Substitutions in an antibody Fv against a DUF6978 family protein

The starting design is an antibody Fv modelled against a DUF6978 family protein from Paenibacillus.

Target: MLSQDEVDYLLSLIKILTDSKGIKLPIPGESLELQLHGKDDREKFIIDVNRKGTINVKKCTFQTRHQKSIVLLRLDLSGSPHRNPNGDVIQCPHLHIFKEGYGTSWAYPIDDKIFSDVDNLAQALKDFLLYNHVEEPYPAIMQIQTLI

Starting design: VH: EVQLQESGPSLVKPSQTLSLTCSVTGDIFIGYQLSWIRKFPGNKLEYMGYITLIGITYYHPSLKSRISITRDTSKNQHYLQLSSVTTEDTATYYCANYPLYYWGEGTLVTVSA VL: DIVLTQSPATLSVTPGDSVSLSCRASQSISDYLHWYQQKSHESPRLLIKYATTLVSGIPSRFSGSGSGTDFTLSINSVETEDFGMYFCQQSFTRPRTFGGGTKLEIK

Here is the predicted structure of the unmutated complex.
Amino acid sequence: MLSQDEVDYLLSLIKILTDSKGIKLPIPGESLELQLHGKDDREKFIIDVNRKGTINVKKCTFQTRHQKSIVLLRLDLSGSPHRNPNGDVIQCPHLHIFKEGYGTSWAYPIDDKIFSDVDNLAQALKDFLLYNHVEEPYPAIMQIQTLI
Amino acid sequence: EVQLQESGPSLVKPSQTLSLTCSVTGDIFIGYQLSWIRKFPGNKLEYMGYITLIGITYYHPSLKSRISITRDTSKNQHYLQLSSVTTEDTATYYCANYPLYYWGEGTLVTVSA
Amino acid sequence: DIVLTQSPATLSVTPGDSVSLSCRASQSISDYLHWYQQKSHESPRLLIKYATTLVSGIPSRFSGSGSGTDFTLSINSVETEDFGMYFCQQSFTRPRTFGGGTKLEIK
């Protein structure tokens, strides 16, 4: 289990996408994993883009993970409200942030100046990459139109 | 509610060191990387550099011999030092988060003999 | 360094007019072009990021277009609060650079 100081360090690192090739957003029923590493550091990260189900194309989740088993940060663009450990209910879109002893059980409203177009998955991914200090420029992000 | 506020002297003599402080409140992810930007008379903007939470810096190549950006994480403060100033360094200095969503109010620094 | 050239330097209009401001890059910067507004005695305010994406809280009369080297900020039906300076800024490569600005003023 990571300490809060370790997580704060990992979140503060400038990160680099390992693959410079274009990013194809997942179609329904698929997910996308982006591999990253810390700039001037041996730490490795994964960002997951999750599109569950063939009929729900609006439910996307972005996650930053350390060593694939530990979620540091998760952006929920749509879906059910989240109940925090203190009982507060946080509507989507919201951001889950790792807290020592709680994992990602704490969620917060997003800053809508930072995440300015939550209905555009390509833009939301770009905003999430930037929020995680991923060094620009990014590979082209290609959106595949989903049929109902 | 993110707030950034610059502070420091408004008048500096040539050859001295310009020193400014940026105080940050609000979202902790906004404070992970802080930038300094200046606006010259005539409305030219220059991106001077940044510092991360763990002290990694980037400086504009034209300033690299004179600029220092440091931080005090216990105070949520970031500092700009620019040495050997001339009248050409007269500008309004801003701190801003990376990638420039939030800006401080700016502080005018005049360099004159 | 990537040079951003903004034109015109000054644009005089009457409230209600629609206007377009130009920013041209010395080399391709893909869509890594951002637009700021700065009113007198205020700090810059981000309007458009990545050439076309309107920032939350910015009026819908602002829009951006372009890619590569040629970019446009459009204001549909200028309001009195819109007068001031407009700057473009690129984040494609270091050092990050700003354009020289366009002053939007009342005719």

Residues are numbered sequentially along each chain, and antibody positions are marked heavy or light. Heavy CDR-H1 and CDR-H2 sit around the target helix bearing Y9, L11 and S12, while CDR-H3 reaches target L130 and the D111–I114 loop. The light chain forms salt bridges with target K126, D127, E135 and E136. All structures and outcomes here are model predictions, untested by experiment.

1. Problem: Heavy Y101, in CDR-H3, rests against target K113 and I114. What does removing its hydroxyl with Y101F do? Solution: The substitution is predicted to impair binding. The ring keeps I114, but both it and light V55 lose K113. The hydroxyl may help settle this polar loop against the antibody. The starting design remains the working design.

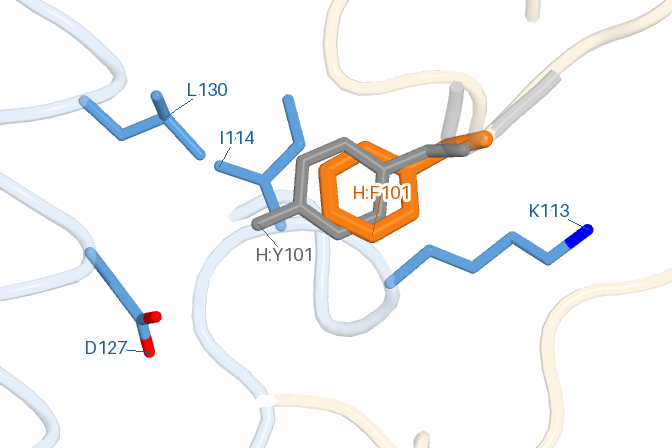
Heavy Y101F near target K113, I114, D127 and L130, with the old side chain gray, the new one orange and target residues blue. In every panel, a dashed line is a polar contact in that particular model; the text goes by what most predictions agree on, which may be fewer bonds.

2. Problem: Heavy G31, in CDR-H1, has no lasting hold on the target, while light T53, in CDR-L2, hydrogen-bonds to target Q123. How do heavy G31V and light T53K fare together? Solution: The pair is predicted to be harmful and is dropped. Valine finds no stable partner, and lysine touches Q123 without the hydrogen bond. Losing that bond is a plausible cause, though neither substitution is tried alone.

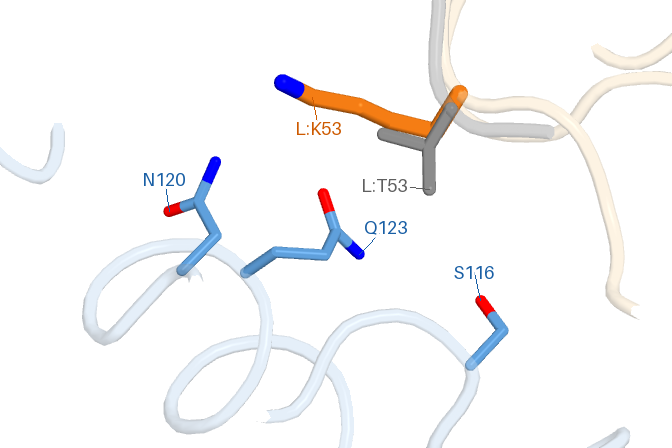
Light T53K with target S116, N120 and Q123.

3. Problem: Heavy L53, in CDR-H2, lies against target S12. What follows from the larger ring of L53F? Solution: Predicted binding is essentially unchanged, so leucine stays. Phenylalanine keeps S12 and also reaches target D8. A nonpolar ring probably gains little from these polar helix residues.

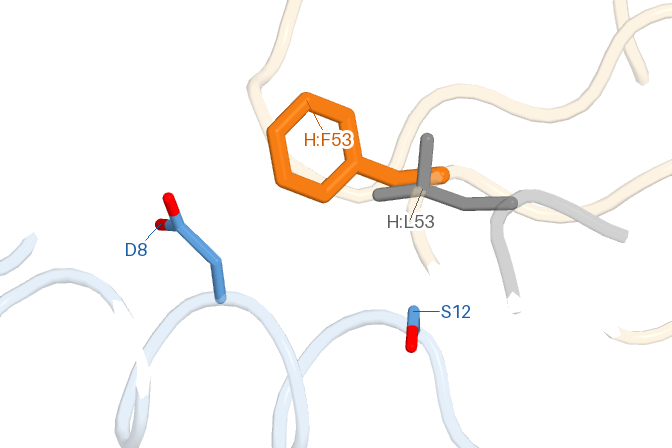
Heavy L53F beside target D8 and S12.

4. Problem: Heavy F29, in CDR-H1, nestles among target L11, L73 and Y131. What happens when F29Y adds a hydroxyl? Solution: This variant is predicted to impair binding and is set aside. Tyrosine keeps only Y131. The hydroxyl is probably ill suited to the leucines' nonpolar surroundings.

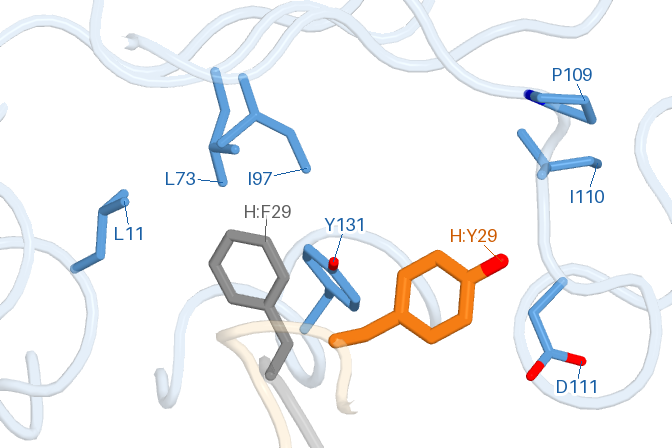
Heavy F29Y among target residues including L11, L73 and Y131.

5. Problem: Heavy I54, in CDR-H2, leans on target Y9. What is the effect of removing its side chain with I54G? Solution: The substitution is predicted to improve binding and enters the working design. Glycine just grazes target S12, heavy I56 now meets target I14, and light V55 loses target K113. The Y9 contact seems dispensable, and the loop may settle better without isoleucine.

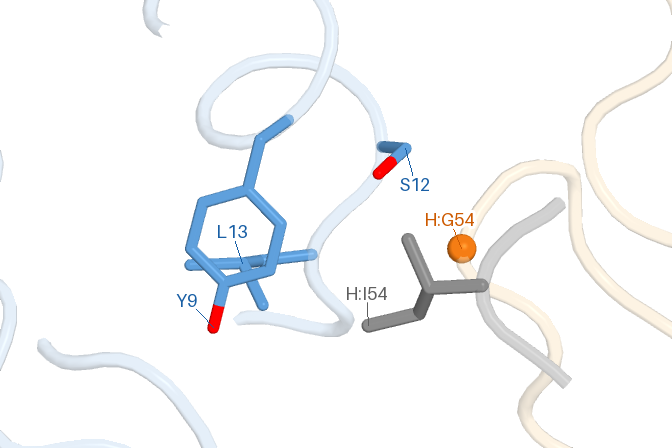
Heavy I54G with target Y9, S12 and L13.

6. Problem: Heavy Y102, in CDR-H3, hydrogen-bonds to target D111 and lies against both it and K113. How does Y102F compare? Solution: It is predicted to be harmful, so tyrosine stays. The ring keeps K113 but loses D111, while light Y32 picks up a contact with target Y138. The hydroxyl's bond to the carboxylate is the likely missing piece.

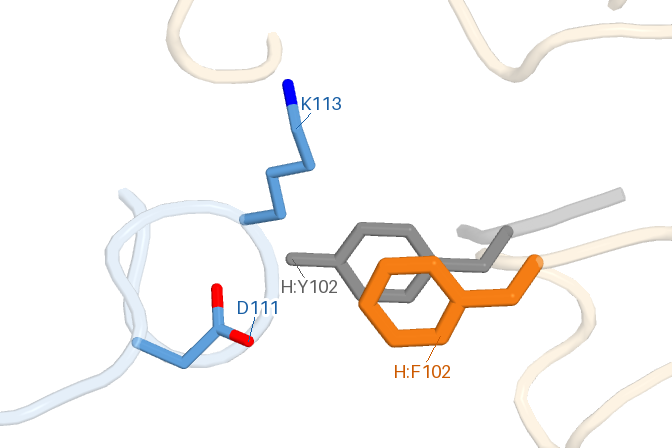
Heavy Y102F beside target D111 and K113.

7. Problem: Heavy Y32, in CDR-H1, now only brushes target H133. Light Y32, in CDR-L1, covers target E136 and P137 and hydrogen-bonds to the Y138 backbone. What do heavy Y32W and light Y32G do together? Solution: They are predicted to impair binding severely and are discarded. The antibody can no longer be placed reliably on the target. Stripping away the light-chain ring could explain this, as could crowding by tryptophan.

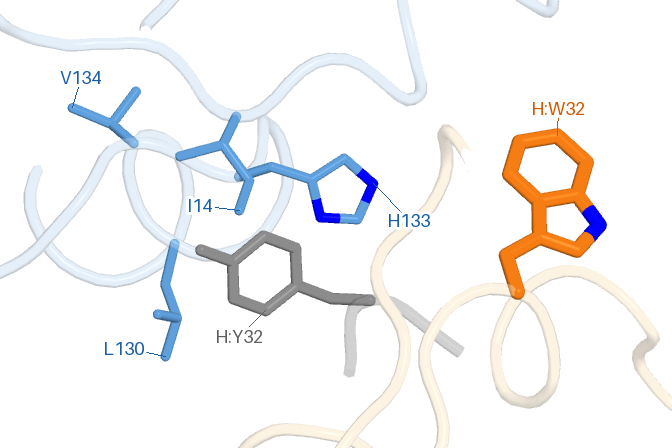
Heavy Y32W, laid onto the earlier design's pose, near target I14, L130, H133 and V134.

8. Problem: Heavy P99, in CDR-H3, touches target L130, and light F92, in CDR-L3, sits against target P137. What comes of heavy P99G with light F92Y? Solution: The pair is predicted to be helpful and joins the working design. Tyrosine keeps P137, glycine scarcely reaches L130, and heavy Y32 gains a hydrogen bond to target D8. However, heavy I56 loses target I14, heavy Y98 loses a hydrogen bond to target E136, and heavy D27 approaches the like-charged target D111. A more flexible CDR-H3 may let the interface resettle, but neither substitution can be credited alone.

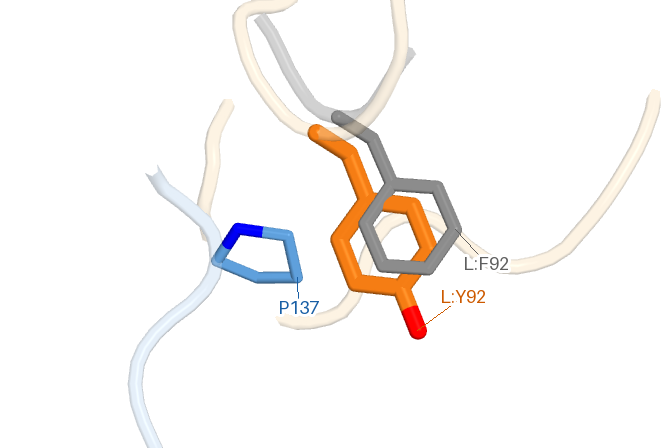
Light F92Y against target P137.

9. Problem: In CDR-H2, heavy T52 contacts target I14, and heavy G54 skims target Y9 and S12. How does T52H combined with G54L turn out? Solution: This variant is predicted to impair binding and is not kept. Histidine lies along target S12, L13 and I14 and hydrogen-bonds to the S12 and I14 backbone, while leucine meets Y9. These added contacts do not explain the result, and either substitution could be responsible.

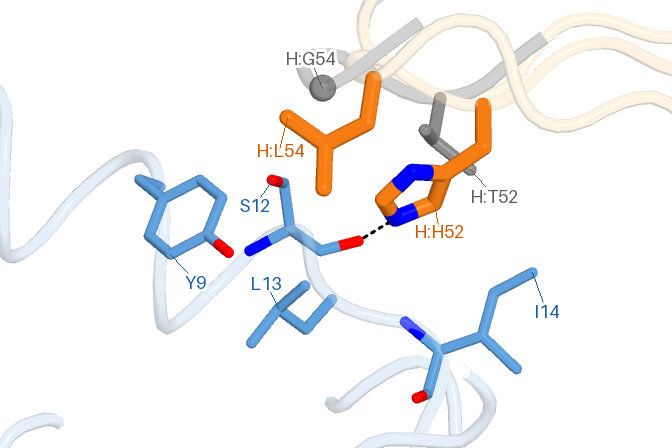
Heavy T52H and G54L with target Y9, S12, L13 and I14.

10. Problem: Heavy Y102 still bonds to target D111 and rests on K113. What does the short, branched side chain of Y102V do? Solution: It is predicted to be very harmful, and the working design stands. Valine makes no lasting contact, probably lacking both reach and a hydrogen-bond donor. Elsewhere, heavy I30 gains target Y131, while heavy F29 loses target I97 and heavy Y32 loses target H133.

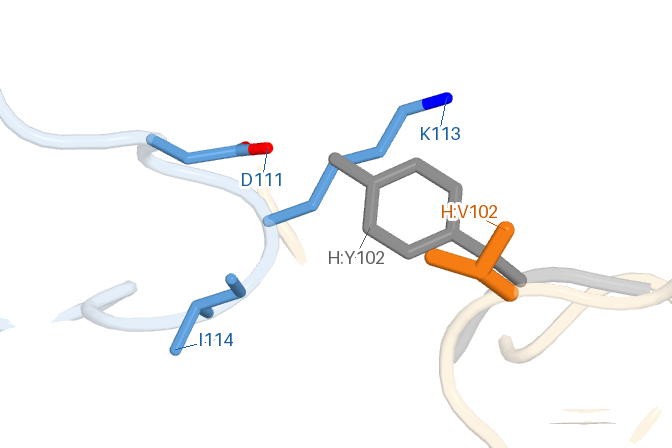
Heavy Y102V with target D111, K113 and I114.

11. Problem: Heavy Y102Q offers an amide in place of the ring that meets target D111 and K113. What is the result? Solution: Glutamine is predicted to impair binding, though less than valine, and is dropped. It holds no target residue consistently, and heavy Y101 loses K113. Polarity alone seems insufficient without a rigid ring to position the donor.

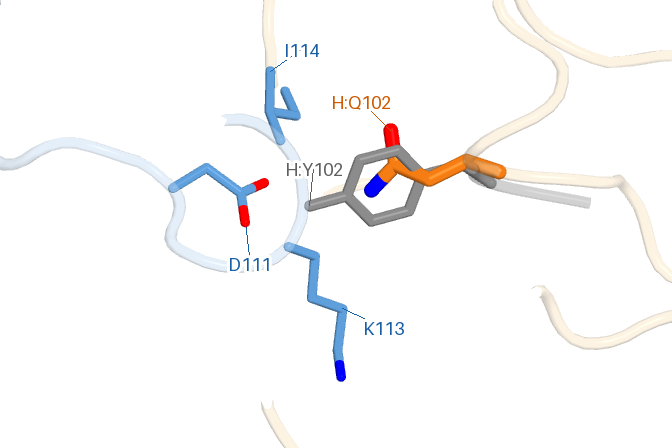
Heavy Y102Q with target D111, K113 and I114.

12. Problem: Heavy G54 makes only glancing contact with target Y9 and S12. What does G54V change? Solution: The substitution is predicted to be harmless but no help, so glycine stays. Valine restores contact with Y9, which again seems to be worth little. The contacts do not explain why valine is tolerated when isoleucine was less favorable.

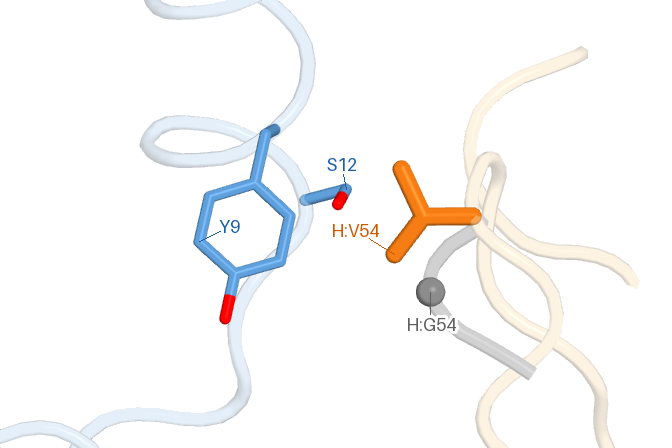
Heavy G54V beside target Y9 and S12.

13. Problem: Heavy Y32 now hydrogen-bonds to target D8 and touches L11, S12 and H133, while heavy Y102 holds target D111 and K113. What do Y32H and Y102R do together? Solution: The pair is predicted to impair binding greatly and is discarded. Histidine loses its grip, whereas arginine keeps K113 and forms a salt bridge with D111. Nearby, heavy T52 replaces heavy L53 against target S12. The salt bridge apparently cannot offset losing both tyrosines, though their shares cannot be separated.

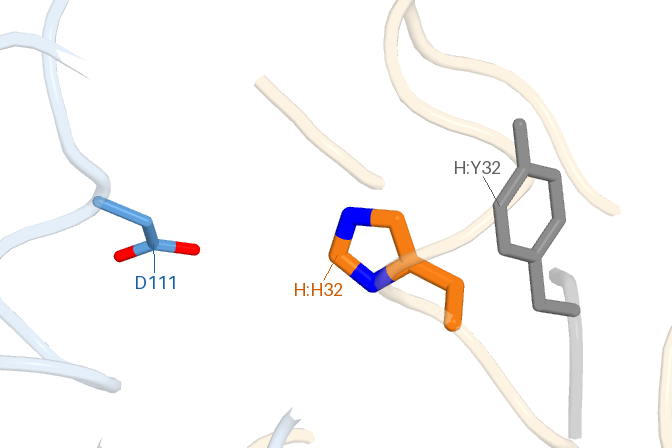
Heavy Y32H, with the old binder laid onto the new pose and target D111 drawn.

14. Problem: Heavy Q33, in CDR-H1, touches target H133 and hydrogen-bonds to it and to the target S12 backbone. How does nonpolar Q33L fare? Solution: Leucine is predicted to improve binding and is carried into the working design. It fits against target I14 and H133, and heavy Y98 also gains I14, although heavy T52 loses I14 and heavy Y32 loses H133. Covering this nonpolar patch probably outweighs the surrendered hydrogen bonds.

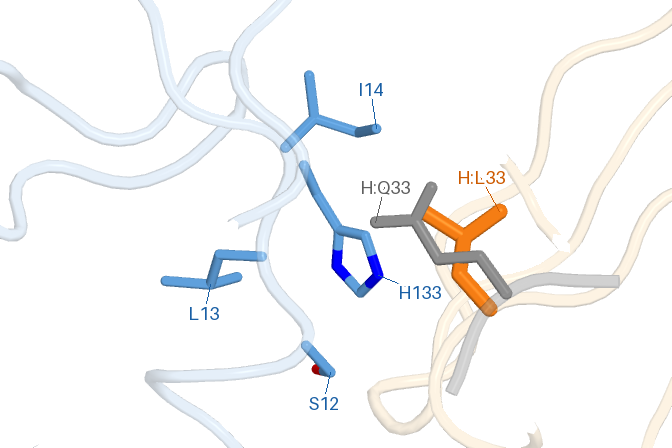
Heavy Q33L with target S12, L13, I14 and H133.

15. Problem: Heavy L33 sits against target I14 and H133. What happens when L33E puts a carboxylate there? Solution: The variant is predicted to be very harmful, so leucine stays. Glutamate hydrogen-bonds to H133, but both it and heavy Y98 lose I14, and heavy I56 loses target D40. Burying a charge beside I14 probably costs much more than the bond returns.

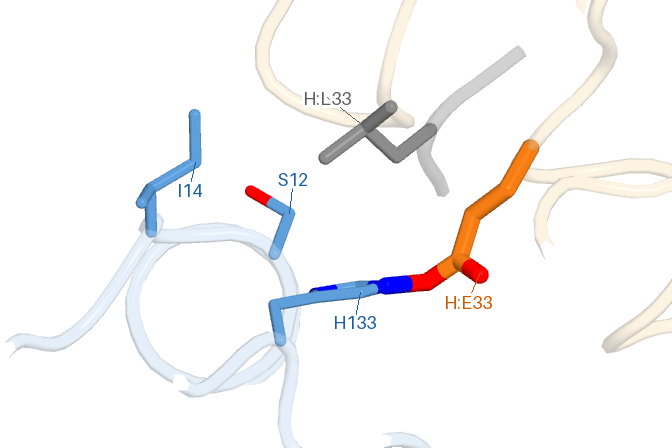
Heavy L33E with target S12, I14 and H133.

The best design overall is variant 14, carrying heavy Q33L, I54G and P99G with light F92Y. It is predicted to bind far better than the starting design, with a confidently modelled interface.

Final design: VH: EVQLQESGPSLVKPSQTLSLTCSVTGDIFIGYLLSWIRKFPGNKLEYMGYITLGGITYYHPSLKSRISITRDTSKNQHYLQLSSVTTEDTATYYCANYGLYYWGEGTLVTVSA VL: DIVLTQSPATLSVTPGDSVSLSCRASQSISDYLHWYQQKSHESPRLLIKYATTLVSGIPSRFSGSGSGTDFTLSINSVETEDFGMYFCQQSYTRPRTFGGGTKLEIK

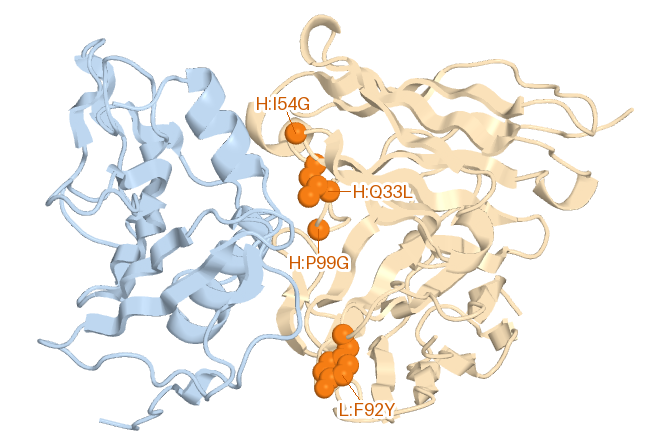
The final complex, with the target pale blue, the binder pale orange and side chains that differ from the start as orange spheres.

For this target, the predictions favor nonpolar side chains on its nonpolar patches: phenylalanine at heavy 29 against target L11 and Y131, and leucine at heavy 33 against target I14 and H133. Along the target's D111–I114 loop they favor tyrosines at heavy 101 and 102, the latter bonding to D111. Heavy 54 needs no side chain, and extra bulk at heavy 53 adds nothing. Glycine at heavy 99 and tyrosine at light 92 are supported only as a pair.

Both Y32 residues and light T53 look worth keeping, though they change only in paired substitutions. The final model also retains salt bridges from light D31, K49 and R94 to target K126, D127 and E135, respectively, which no variant probes. The predictions argue against a hydroxyl at heavy 29, a negative charge at heavy 33 and giving up tyrosine at heavy 101 or 102.